Interviewer: The target is ferrous iron transport protein A from a Desulfurococcaceae archaeon.

Target sequence: MAALSEVGPGESVEVVEVAAGRGLKARLEQLGIFPGSLVEVLVNNGGHVLIRARGAVISLSRGIASKIFVRRVQQERPAVEGLSSAEHRP

Starting minibinder: MLVYLVGVFFKDKKGEDRKINMTIRALNKTDTEADLDVVVEYMGKEAIALYNVEFSSEDELLNRVVEVARIEHRYAAGPGIPILGMTIVIREEQ

Predicted structure:
Amino acid sequence: MAALSEVGPGESVEVVEVAAGRGLKARLEQLGIFPGSLVEVLVNNGGHVLIRARGAVISLSRGIASKIFVRRVQQERPAVEGLSSAEHRP
Amino acid sequence: MLVYLVGVFFKDKKGEDRKINMTIRALNKTDTEADLDVVVEYMGKEAIALYNVEFSSEDELLNRVVEVARIEHRYAAGPGIPILGMTIVIREEQ
Repeated sequence: MAALSEVGPGESVEVVEVAAGRGLKARLEQLGIFPGSLVEVLVNNGGHVLIRARGAVISLSRGIASKIFVRRVQQERPAVEGLSSAEHRP
Repeated sequence: MLVYLVGVFFKDKKGEDRKINMTIRALNKTDTEADLDVVVEYMGKEAIALYNVEFSSEDELLNRVVEVARIEHRYAAGPGIPILGMTIVIREEQ
């Protein structure tokens, strides 16, 4: 189990726990981030973590991403080259 | 819950006057920490960002909101585009 802030780009992970207060937890749930959900990390270069959850692209500061605990899922080799324009936000 | 309604004014690369609207909600606010939920609306598109911020006063929290707005402006407008003006309206929501 690792914090989302530690996950490299191009990986899909399963959320295990969201260690946040009720307001942030509820907001993350609305965005598709809750125990059992899948999240794809698009960018993580030490600043913000850019993810895709339920089809939406969301930017998380490192402080937020460190509150989301995940585990790796068995990786298929997805073709991520088609996502370049959406991934340049940080 | 504190809500900051932020308007950011600038000229884009073509010289056109533009405005970004941001709704920033301070989730889980304590005296020293908050999680900022930022919804950015620009040119008919919406972007979402979440920030954890620390502060020692209400004035410092406002400074954090301004810092976040400047970051989100850079992402939306592109690097090197200066901010020409910023408006902030502070509301409280139930």

Designer: All the structures and binding effects here are computed rather than measured.

Interviewer: The first candidate carries E33H, E72I and Y75E. Binder E33 and E72 form salt bridges with target K67 and R89 respectively, and binder Y75 rests against that arginine. Does predicted binding drop?

Designer: No, it holds about steady, and the starting design stays. H33 only grazes target K67, and the other new residues make no lasting contact. The original contacts seem dispensable, though a new hydrogen bond from binder N52 to target S61 may compensate.

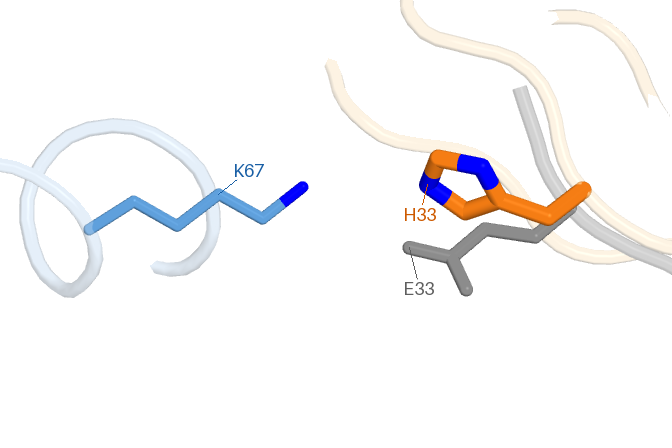
E33H beside target K67, with the old side chain gray, the new one orange and target residues blue. Only one of the repeated predictions is pictured each time, with dashes for its possible hydrogen bonds; a bond that most other predictions lack is treated as absent in the text.

Interviewer: Binder D35 touches target L24 and I64 and pairs with K67. On the binder's fourth strand, I48 meets target L31, and L50 meets target L28, L60 and I64. Is the target expected to be bound less tightly after D35N, I48V and L50F?

Designer: Yes, far less tightly, with no reliable bound structure. Binder I48 and L50 also make backbone hydrogen bonds to the target's strand at S59, so reshaping them might disturb that pairing, but no mutation can be blamed alone.

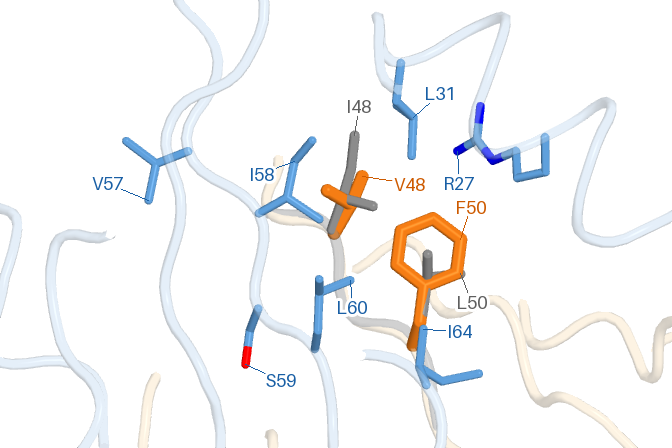
L50F and I48V overlaid on the earlier pose, near target L31, S59, L60 and I64.

Interviewer: E33Y replaces the partner of target K67, and I48Y the residue against target L31. Where does this candidate stand in predicted binding?

Designer: Far behind the best design so far. Y33 hydrogen-bonds to target K67, and Y48 keeps the old packing and backbone bond. These contacts don't explain so large a loss.

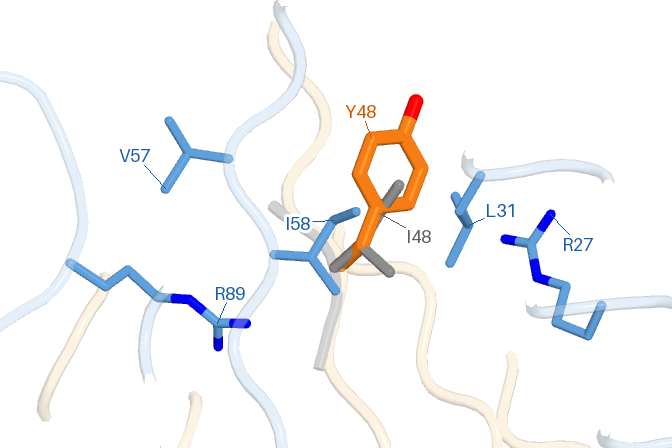
I48Y with target R27, L31, V57 and I58.

Interviewer: K45R, on the fourth strand, and I71E, on the first helix, replace residues with no steady target contact. How does this candidate fare?

Designer: It fares better in the prediction, and both mutations carry forward. R45 still makes no lasting contact, while E71 hydrogen-bonds to target H48. That bond plausibly helps, although its effect isn't isolated.

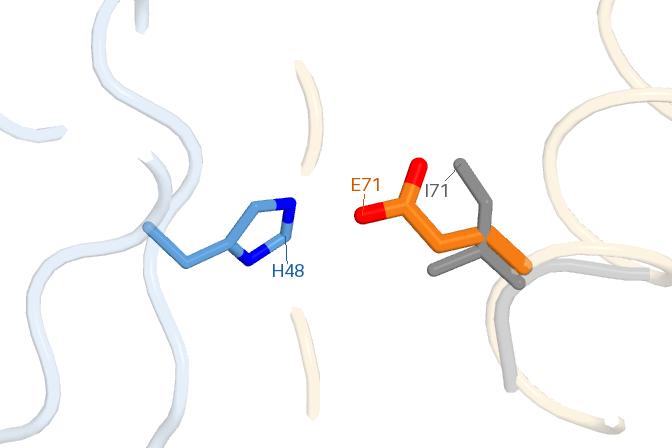
I71E beside target H48.

Interviewer: Binder L27 lies against target G23 and R27, and binder E71 has that new bond. Do L27M and E71R impair modelled binding?

Designer: Yes, it is impaired. M27 adds contact with target L24, but R71 rests on target H48 without the hydrogen bond. Losing it, or reversing the charge, may outweigh the extra packing.

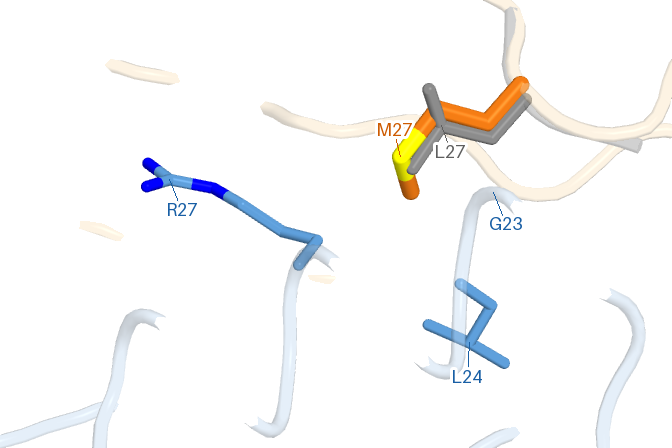
L27M with target G23, L24 and R27.

Interviewer: Binder D37 forms a salt bridge with target R27, which binder V39 just brushes, and binder L50 sits among hydrophobic target residues. With D37N, V39N and L50N, does predicted binding drop?

Designer: Yes, it drops steeply, and the binder can't be placed with confidence. Removing the arginine's charged partner and pushing a polar amide into a greasy patch could both be costly.

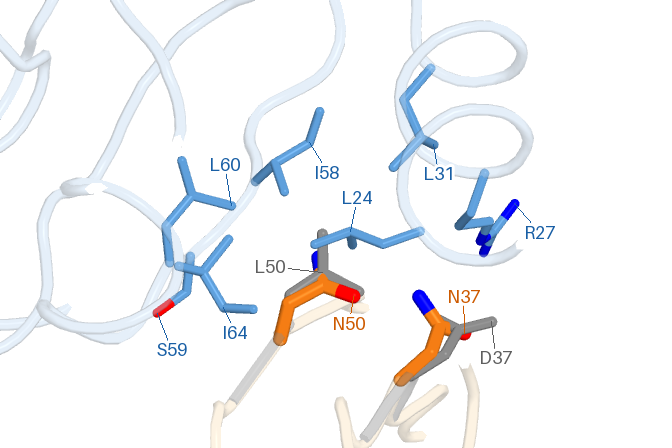
L50N and D37N overlaid on the earlier pose, near target R27, L60 and I64.

Interviewer: Binder A49 skims target S59, next to binder L50 in its hydrophobic patch. Should we expect looser binding after A49G and L50Y?

Designer: Yes, much looser binding is predicted, without a dependable pose. Tyrosine may be too bulky for the patch, and glycine may make the pairing strand too flexible.

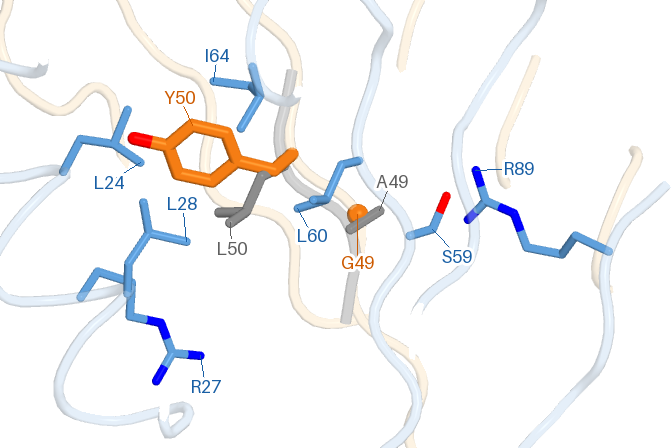
L50Y and A49G overlaid on the earlier pose, near target L28, S59, L60 and I64.

Interviewer: L50M changes the same leucine, and Y51H replaces a ring lying against target H48 and S61. Where does the prediction put this candidate?

Designer: Behind the best design so far. M50 keeps the leucine's contacts and also reaches target R27. H51 touches target S61 but not H48, and binder E71 loses its bond to that target histidine. Flexible methionine seems to fit, so the cost may lie around target H48.

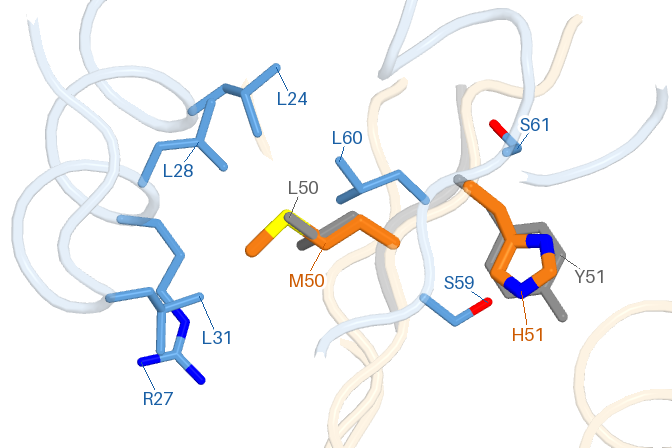
L50M and Y51H with target R27, L28, L60 and S61.

Interviewer: D37N neutralizes the partner of target R27, and A47R replaces a fourth-strand residue with no stable contact. How does the pair fare?

Designer: Far worse in the prediction, leaving no trustworthy complex to inspect. Removing an acid while adding an arginine may make this face less welcoming to the positively charged target R27.

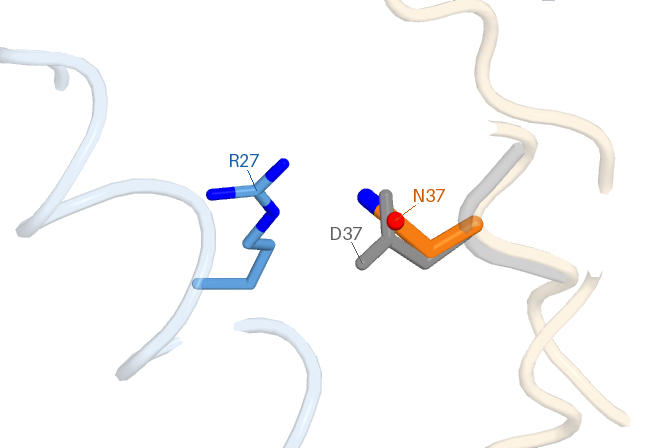
D37N overlaid on the earlier pose, beside target R27.

Interviewer: Binder N28, in a loop, hydrogen-bonds to the backbone of target G21 and G23, while binder L50 meets target L28, L60 and I64. Do N28S and L50Y impair computed binding?

Designer: Yes, severely, and the binding arrangement is uncertain. Both candidates with Y50 suffer this way, which suggests crowding, though serine might also be too short for the loop's bonds.

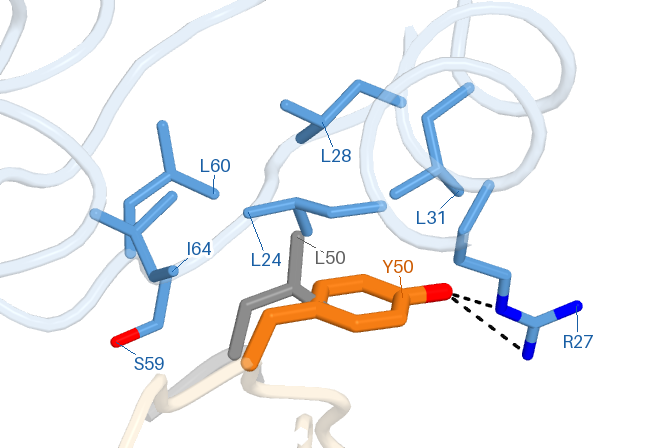
L50Y with target L24, L28, L60 and I64.

Interviewer: Judge D35A with Y51F. The aspartate touches target L24, I64 and K67, and the tyrosine target H48 and S61. Does predicted binding drop?

Designer: Yes, it drops. F51 keeps the ring's contacts, but A35 retains only target L24. Target K67 loses its salt bridges to binder positions 33 and 35, and binder E71 loses its bond to target H48. Those missing polar links are a likely cause.

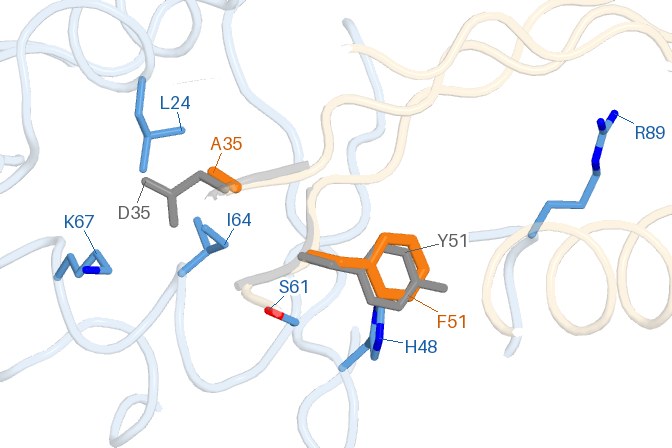
Y51F and D35A with target L24, H48, S61, I64 and K67.

Interviewer: L50V shortens the leucine in the hydrophobic patch, and A76N changes a helix residue without steady target contact. Will the modelled grip be less tight?

Designer: Yes, far less tight, with no convincing docked structure. Valine may not reach the surface that leucine covers, and asparagine could also weaken the binder's helix.

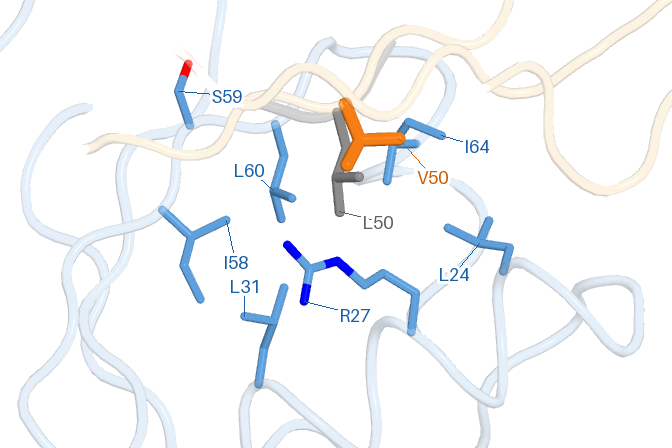
L50V overlaid on the earlier pose, near target L24, L60 and I64.

Interviewer: N28D alters the loop residue bonded to target G21 and G23, and E46K a strand residue with no lasting contact. Where does this candidate stand?

Designer: Ahead of the best design so far in predicted binding, so both mutations are kept. D28 hydrogen-bonds to the backbone of target G23 and L24, binder L50 trades target L28 for L24, and K46 makes no steady contact. Aspartate may suit the exposed backbone NH groups at the start of this target helix, though E46K could contribute too.

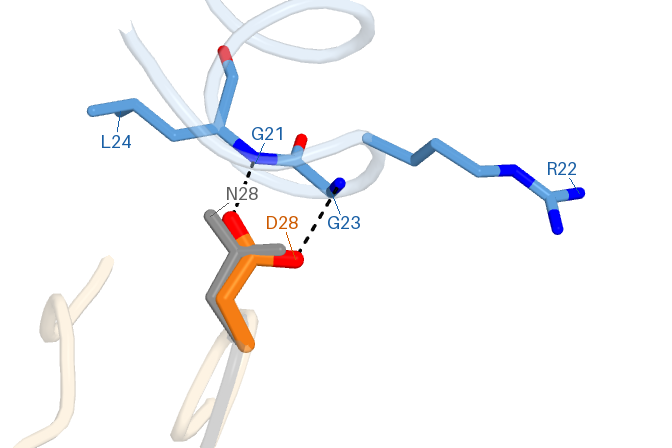
N28D with target G21, R22, G23 and L24.

Interviewer: Binder L27 now touches target G23, L24 and R27, binder L50 meets target L24, L60 and I64, and binder Y51 rests on target S61. How do L27K, L50F and Y51F fare together?

Designer: Much worse by prediction, and no pose is reliable. A ring at binder position 50 again looks unsuitable, and the new lysine may be repelled by target R27.

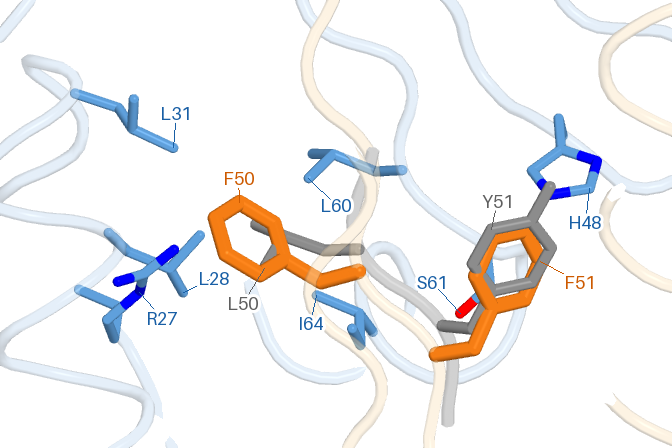
L50F and Y51F with target H48, L60, S61 and I64.

Interviewer: Binder Y4 has no steady target contact, while on the helix E71 now only grazes target H48 and binder Y75 leans on it. Do Y4F, E71Y and Y75E impair predicted binding?

Designer: No, they improve it, and all are carried forward. Y71 lies against target H48, while F4 and E75 make no lasting contact. An aromatic ring may meet the histidine better from position 71 than from 75, but the mutations' effects can't be separated.

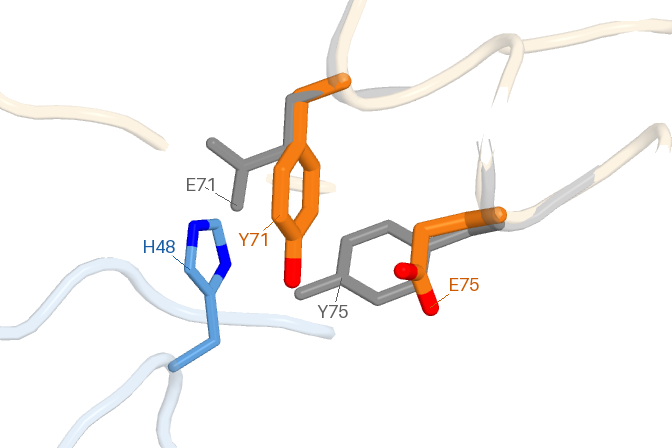
E71Y and Y75E with target H48.

Interviewer: Judge D35N with D37E, which change the aspartates paired with target K67 and R27 respectively. Does computed binding drop?

Designer: Yes, sharply. N35 keeps its packing but loses the salt bridge. E37 still pairs with target R27, while binder L27 loses touch with target L24. The missing charge probably hurts, and the longer glutamate may shift its neighbors.

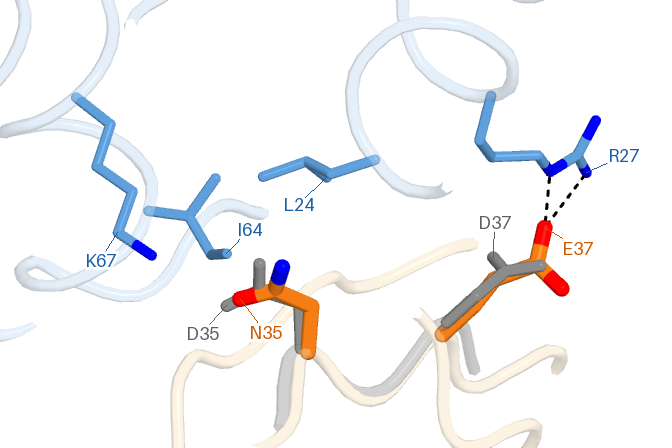
D35N and D37E with target L24, R27, I64 and K67.

Interviewer: Binder L27 and D37 both contact target R27, and binder Y51 lies against target H48 and S61. Is weaker binding expected after L27T, D37E and Y51Q?

Designer: Yes, far weaker binding is predicted, and the pose is too uncertain to read contacts from. Swapping leucine and tyrosine for smaller polar residues may remove useful packing, and D37E could add to the loss.

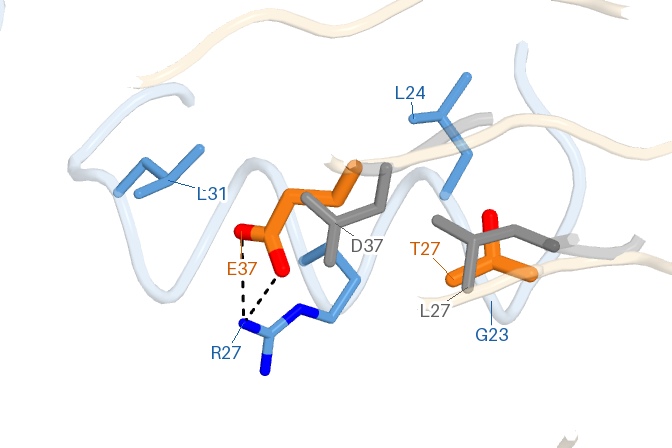
L27T and D37E with target G23, L24, R27 and L31.

Interviewer: D35T and D37E again replace the partners of target K67 and R27. Where does the prediction place this candidate?

Designer: Far behind the best design so far. T35 still touches target L24 and I64, and E37 keeps its salt bridge, but neither T35 nor binder E33 pairs with target K67. Binder L27 loses target L24, and binder R25 comes close to target R27. Lost attraction and added repulsion plausibly combine.

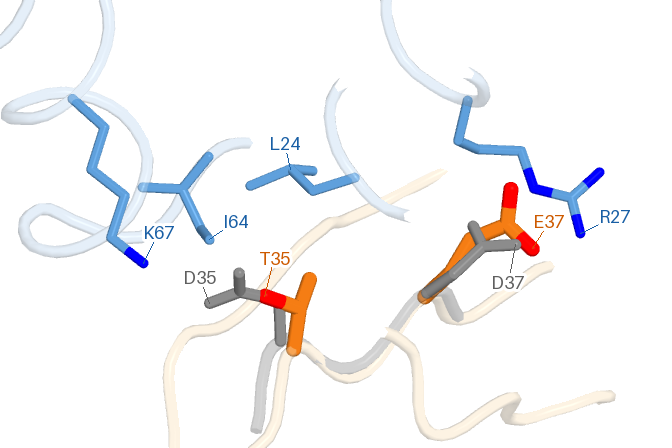
D35T and D37E with target L24, R27, I64 and K67.

Interviewer: Which design is best overall?

Designer: The one carrying Y4F, N28D, K45R, E46K, I71Y and Y75E. It is predicted to bind far better than the start, with a confidently modelled interface.

Its sequence: MLVFLVGVFFKDKKGEDRKINMTIRALDKTDTEADLDVVVEYMGRKAIALYNVEFSSEDELLNRVVEVARYEHREAAGPGIPILGMTIVIREEQ

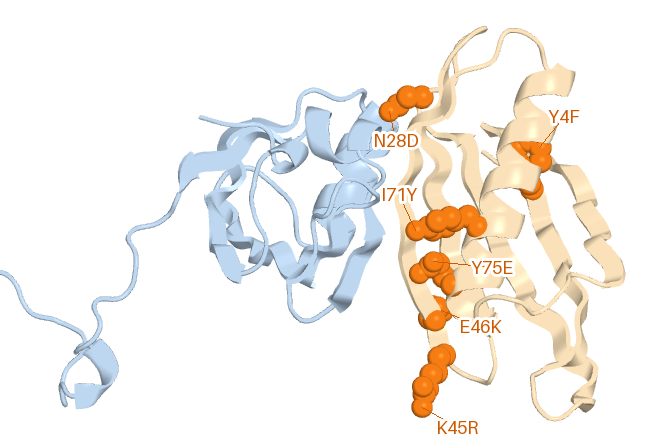
The final complex, with the target pale blue, the binder pale orange and side chains that differ from the start as orange spheres.

Interviewer: What does this target want from a binder?

Designer: The predictions favor a binder strand, I48 to N52, whose backbone bonds to target S59 and S61, with leucine at 50 against target L24, L60 and I64. They favor aspartates at binder positions 35 and 37 for target K67 and R27, and another at 28 for the start of the target helix, with binder L27 packed alongside. Around target H48, they favor tyrosines at binder positions 51 and 71.

They disfavor candidates that put an aromatic, shorter or polar residue at binder position 50, remove the charge at 35 or 37, or lengthen 37 to glutamate. Candidates replacing binder L27, I48 or Y51 also fall behind. Because every candidate combines mutations, each preference remains an inference.